# Shaping a nanobody against an antibiotic biosynthesis monooxygenase

The target is an antibiotic biosynthesis monooxygenase from Erwiniaceae, or possibly one domain of it: MSDKSIMVVATFAAATGKGNELYDVLNRCVAPSRLEEGNVHYDLYRSVENSDLFLFHETWKSADAIELHESQPHFQALLAGVKDLLAAPPVITKM

The binder is a nanobody that starts as: QVQLQESGGGLVQAGGSLRLSCAASGNTYGLYLMGWYRQAPGKEREFVAAILGEDRTFYADSVKGRFTISRDNAKNTVYLQMNSLKPEDTAVYYCASRFGSYWGQGTQVTVSS

The site on the target combines a helical face (including I66, E67, E70, F75, L79 and K83), a loop running through L86 to P90, and a strand from V91 to K94, with V8 on another strand. Residues are numbered sequentially along each chain, not by an antibody scheme.

All structures and effects on binding here are a prediction model's presumably reasonable guesses, and none has been measured. Each design adds a mutation to the baseline, the best design so far, and is compared with it.

## CDR2 and the target's loop

What does F to Y at binder position 58 do? The design ranks far lower. F58 rests against target L86, A88 and P89, whereas the tyrosine version cannot be placed reliably on the target. A hydroxyl may suit this nonpolar patch poorly, though there are no dependable contacts to check.

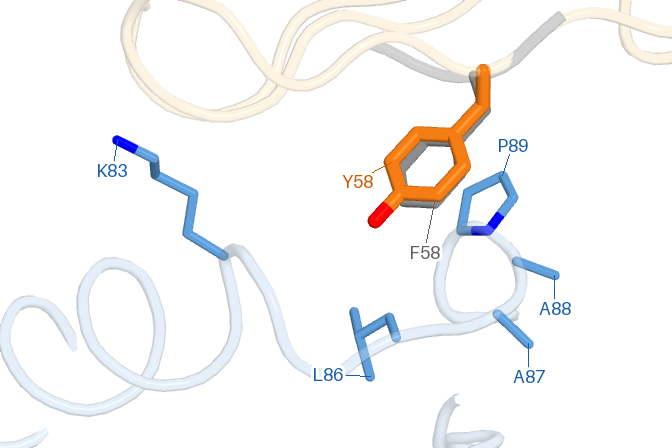
F to Y at position 58 near target L86, A88 and P89, with the old side chain gray, the new one orange and target residues blue. Each close-up shows one of several predicted models, with close polar atoms joined by dashes; some don't hold up in repeat predictions, and the text doesn't count them.

How does F to V at position 58 fare? It is predicted to weaken binding greatly, and the complex is again uncertain. Valine is hydrophobic, but probably too short to cover the stretch of loop that the phenyl ring spans.

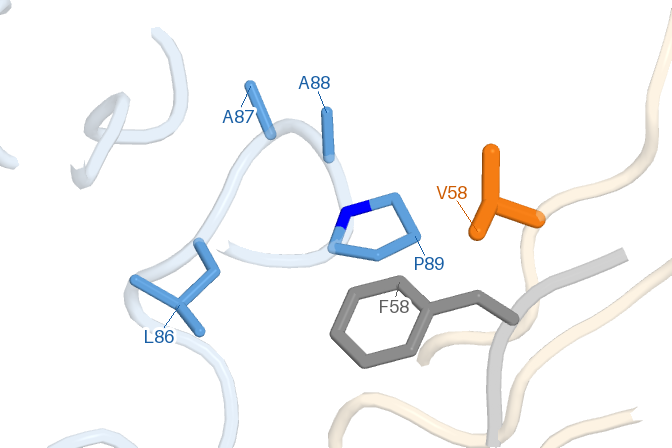
F to V at position 58, beside target L86 to P89.

What follows from R to G at position 56? Predicted affinity decreases sharply, and no trustworthy arrangement emerges. Binder R56 lies along target K83 and hydrogen-bonds to the backbone of K83 and L86. Glycine has no side chain, so it presumably removes an anchor where helix meets loop.

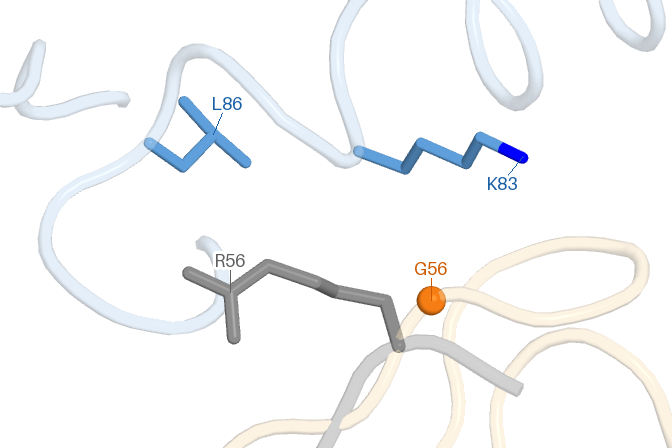
R to G at position 56, with target K83 and L86.

## CDR3 and the target's strand

Does F to I at position 99 change anything? The design ranks about the same, so the starting sequence remains the baseline. F99 contacts target P89, while isoleucine only grazes P90 and I92. Binder L52 also leaves target P90, and binder R98 leaves I92, which suggests that these contacts contribute little here.

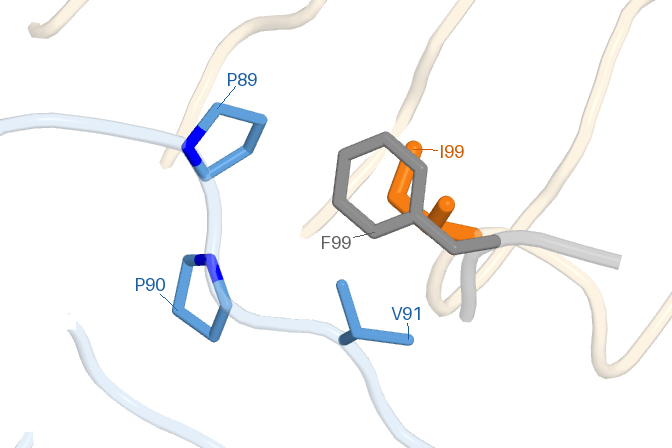
F to I at position 99, with target P89, P90 and V91.

What about S to W at position 101? It is predicted to improve binding and joins the baseline. Position 101 keeps its hydrogen bond to the backbone of target I92, and tryptophan adds packing against V8, I66, I92, T93 and K94. The broad indole likely buries nonpolar surface that serine leaves open. Elsewhere, binder N27 and Y32 gain hydrogen bonds to target E67 and E70 respectively, while binder R98 loses contact with I92 and Y102 its bond to K94.

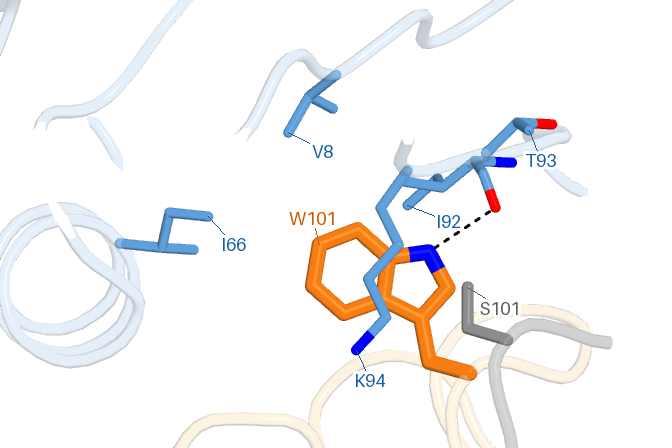
S to W at position 101, with target V8, I66 and I92 to K94.

How does another aromatic compare, with W to Y at position 101? This design ranks lower. Tyrosine touches only target K94, giving up V8, I66, I92 and T93 along with the backbone hydrogen bond. Its single ring seems unable to bridge strand and helix as the indole does.

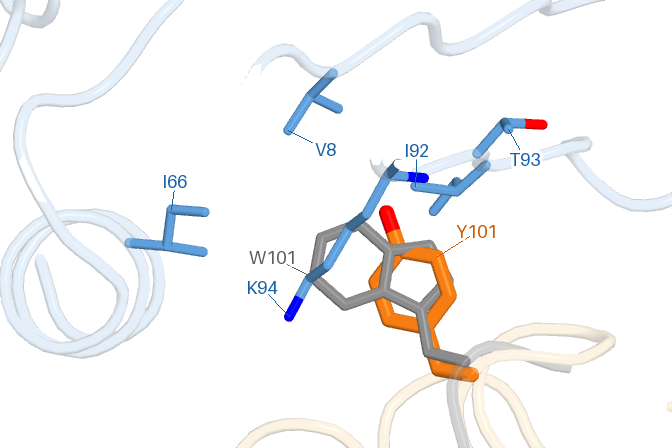
W to Y at position 101, with target V8, I66 and I92 to K94.

## Across the helices and strand

What is the effect of Y to R at position 32, in CDR1? It is predicted to impair binding. Y32 sits among target E70, F75, L79 and I92 and hydrogen-bonds to E70. Arginine keeps only L79 and bonds to Q76 instead. Nearby contacts shift too, with binder L33 moving from target P90 to L79. A flexible, charged chain probably fills this largely hydrophobic spot less well than a ring.

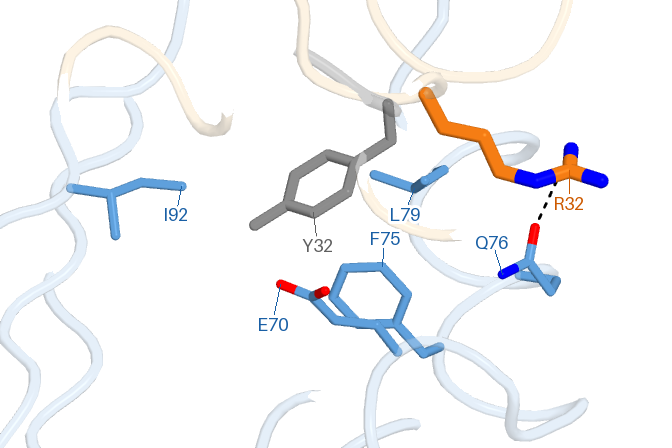
Y to R at position 32, with target E70, F75, Q76, L79 and I92.

What happens with G to L at position 53, in CDR2? Predicted affinity increases, and L53 is carried forward with W101. Glycine has no consistent contact with the target, while leucine reaches L79 and K83. The gain plausibly comes from covering the target's leucine and the hydrocarbon stem of its lysine without disturbing other contacts.

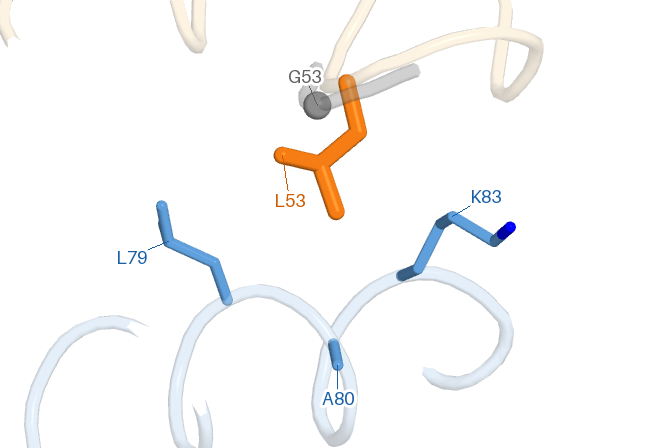
G to L at position 53, with target L79, A80 and K83.

Where does F to N at position 99 rank? It ranks higher and becomes the baseline, alongside L53 and W101. F99 by now leans on target V91. Asparagine preserves that contact and adds hydrogen bonds to the backbone of P90 and I92. Since isoleucine makes little difference in the starting design, this position appears to reward pairing with exposed backbone more than hydrophobic bulk.

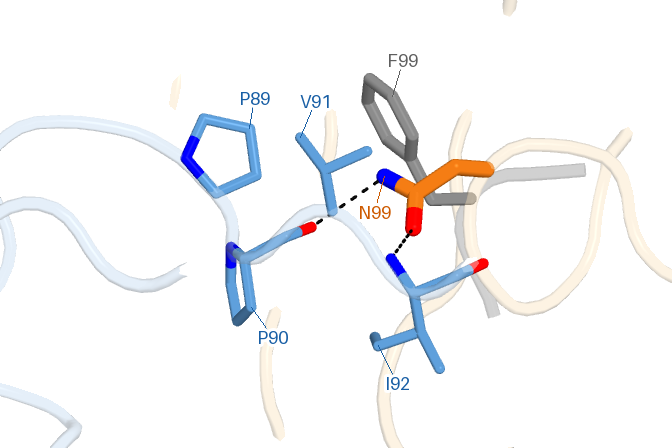
F to N at position 99, with target P89 to I92.

## Along the loop and strand

How does F to Y at position 58 behave in this baseline? It is predicted to weaken binding. This time the complex can be modelled: tyrosine retains target A88 and P89 but trades L86 for A87. The hydroxyl may nudge the ring off its nonpolar seat.

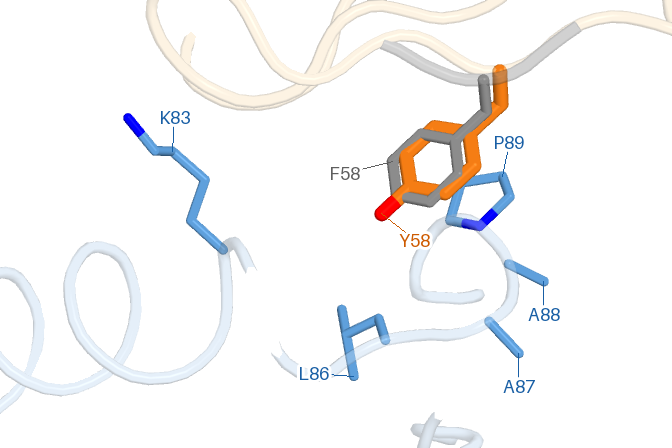
F to Y at position 58, with target K83 and L86 to P89.

What does R to I at position 56 bring? The design ranks much lower. Isoleucine still touches target K83 but lacks arginine's hydrogen bonds to the K83 and L86 backbone. Among other shifts, binder L53 loses K83 and binder N27 loses E67 and E70, although Y32 regains its bond to E70. Together with the glycine result, this suggests that position 56 needs hydrogen-bond donors as well as reach.

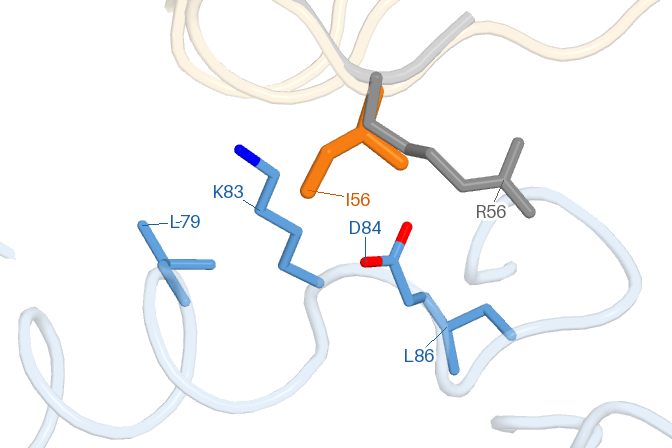
R to I at position 56, with target L79, K83, D84 and L86.

And W to I at position 101? Predicted affinity decreases. Isoleucine keeps target K94 but loses V8, I66 and I92, including the backbone hydrogen bond, and binder N27 no longer bonds to target E70. As with tyrosine, the smaller side chain apparently cannot span the patch.

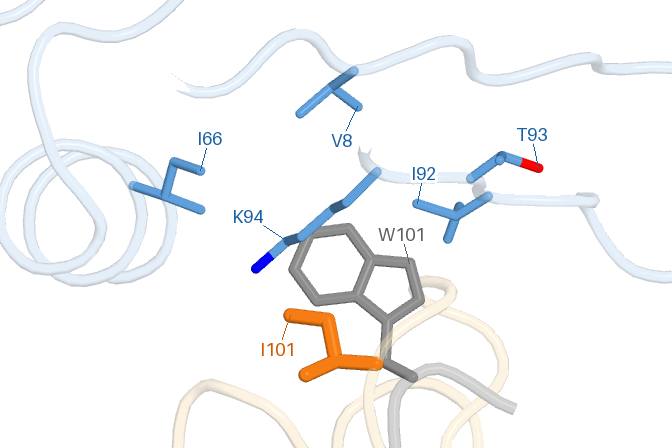
W to I at position 101, with target V8, I66 and I92 to K94.

What comes of L to Y at position 33? It is predicted to impair binding severely. L33 rests on target P90, and tyrosine keeps this while adding a hydrogen bond to the P90 backbone and contact with I92. However, binder Y32 loses I92, and N27 loses target E67 and E70. The local gains do not explain the outcome; the larger ring may crowd the rest of CDR1.

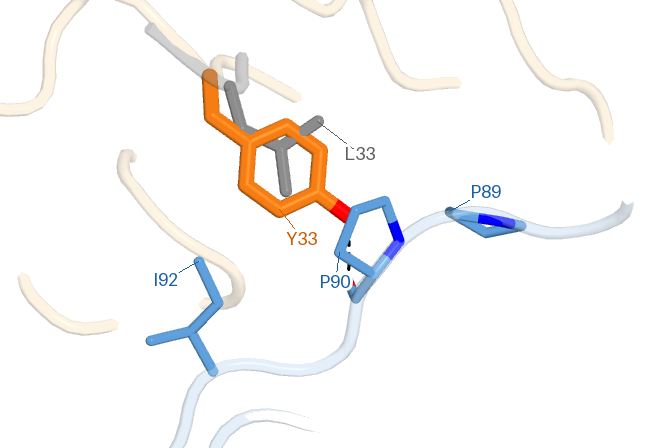
L to Y at position 33, with target P89, P90 and I92.

## Around target E70

How does Y to R at position 32 fare with L53 and N99 in place? It ranks far lower. Arginine contacts target Q76 and L79 and bonds to the E70 backbone, but abandons tyrosine's contacts with F75 and I92. Binder N99 also loses its hold on V91 and I92, and N27 its bond to E70, so the disturbance seems to spread across the interface.

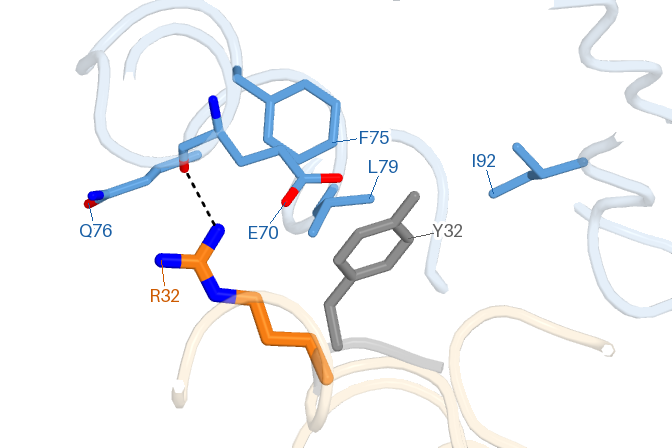
Y to R at position 32, near target E70, F75, Q76, L79 and I92.

What does R to H at position 98 do? Predicted affinity decreases steeply. In this baseline, binder R98 forms a salt bridge with target E70. Histidine, shorter and mostly neutral, settles against I92 instead. Binder N99 loses V91 and its bond to I92, and L53 loses K83, so the missing charge may be only part of the cost.

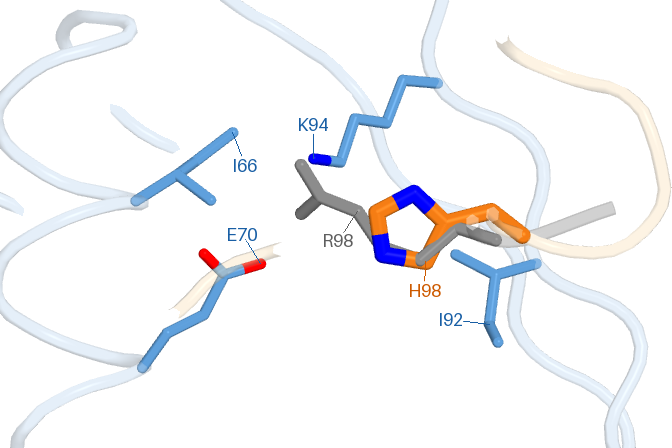
R to H at position 98, with target I66, E70, I92 and K94.

How about R to A at position 98? This is predicted to weaken binding greatly. Alanine cannot pair with target E70 and just brushes I92. Binder N27 loses E67 and E70, and W101 slips from V8. With a small residue also faring badly, loss of the salt bridge is a likelier shared cause than crowding.

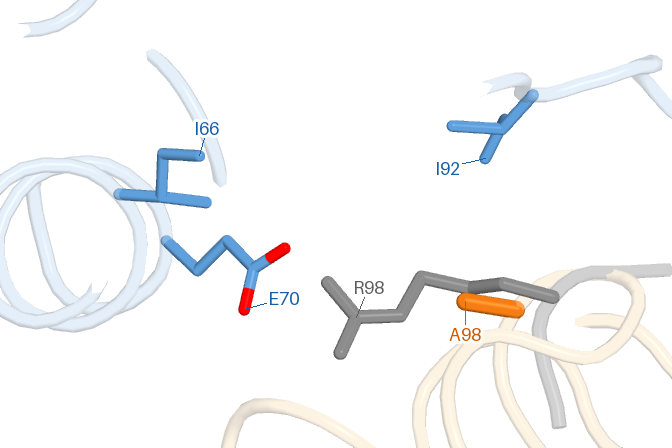
R to A at position 98, with target I66, E70 and I92.

What results from Y to L at position 32? The design ranks much lower. Of tyrosine's target partners, leucine retains L79 but not E70, F75 or I92. Binder L52, L53 and R98 pick up contacts, but N27 and N99 lose their hydrogen bonds to E70 and I92 respectively. Both leucine and arginine point to a need for the ring's shape.

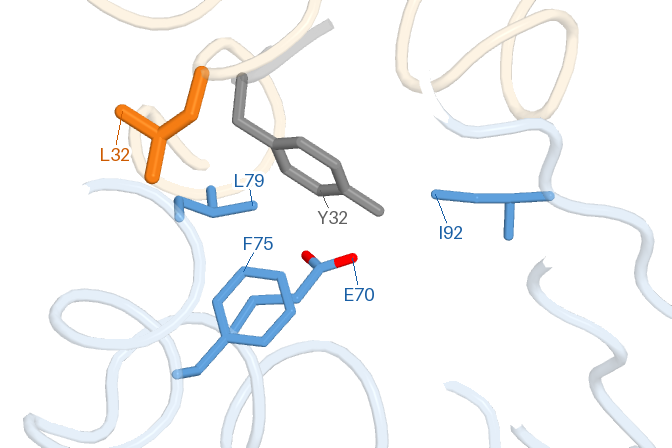
Y to L at position 32, with target E70, F75, L79 and I92.

What is the outcome of R to L at position 98? It is predicted to impair binding heavily. The salt bridge to target E70 disappears and the nanobody docks differently, with leucine only skimming target T11 and L55. Like histidine and alanine, this is consistent with arginine helping to hold the binder in position.

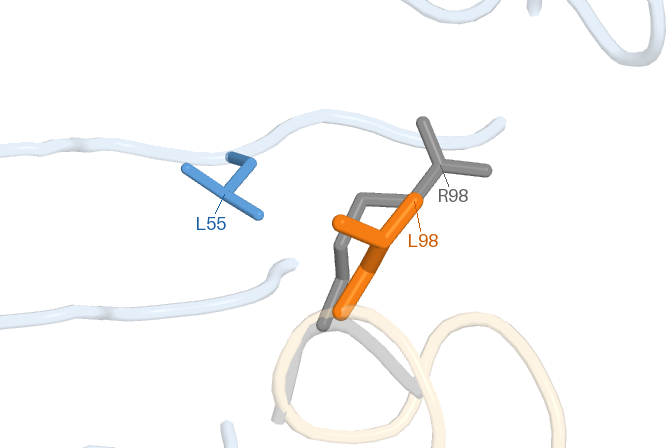
R to L at position 98 near target L55, with the old binder overlaid on the new pose.

## What this target wants from a binder

The best design carries G to L at position 53, F to N at position 99 and S to W at position 101. It ranks far higher than the start, and its interface is predicted with confidence.

Its sequence is: QVQLQESGGGLVQAGGSLRLSCAASGNTYGLYLMGWYRQAPGKEREFVAAILLEDRTFYADSVKGRFTISRDNAKNTVYLQMNSLKPEDTAVYYCASRNGWYWGQGTQVTVSS

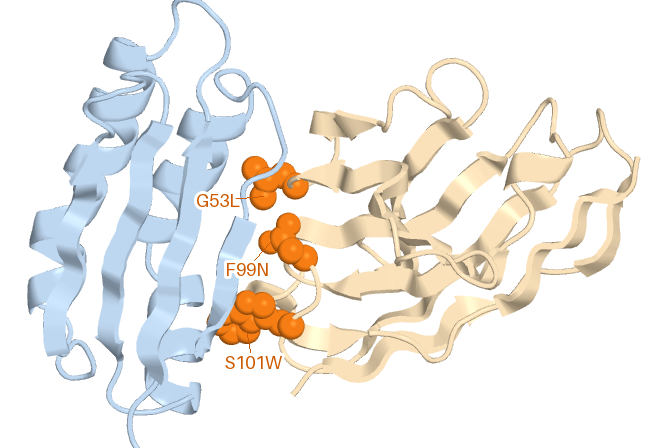
The final complex, with the target pale blue, the binder pale orange and side chains that differ from the start as orange spheres.

Along the target's strand, the predictions favor backbone hydrogen bonding combined with broad nonpolar cover. Binder N99 offers a small amide to the P90 and I92 backbone, and W101 spans V8, I66, I92 and K94.

On the helical face, they favor an aromatic binder Y32 against target F75 and L79, an aliphatic L53 against L79 and K83, and a long, positive R98 paired with E70. At the loop, binder R56 bonds to the backbone while F58 and L33 cover nonpolar surface around target P89 and P90. Binder D55 pairs with K83, and F47 and A50 touch P89, but no mutation tests their importance.

The predictions argue against replacing either arginine, giving up the ring at position 32, shrinking position 101, placing tyrosine or valine at 58, or enlarging 33 to tyrosine. New contacts appear most useful where they extend what a position already does and leave its neighbors well seated.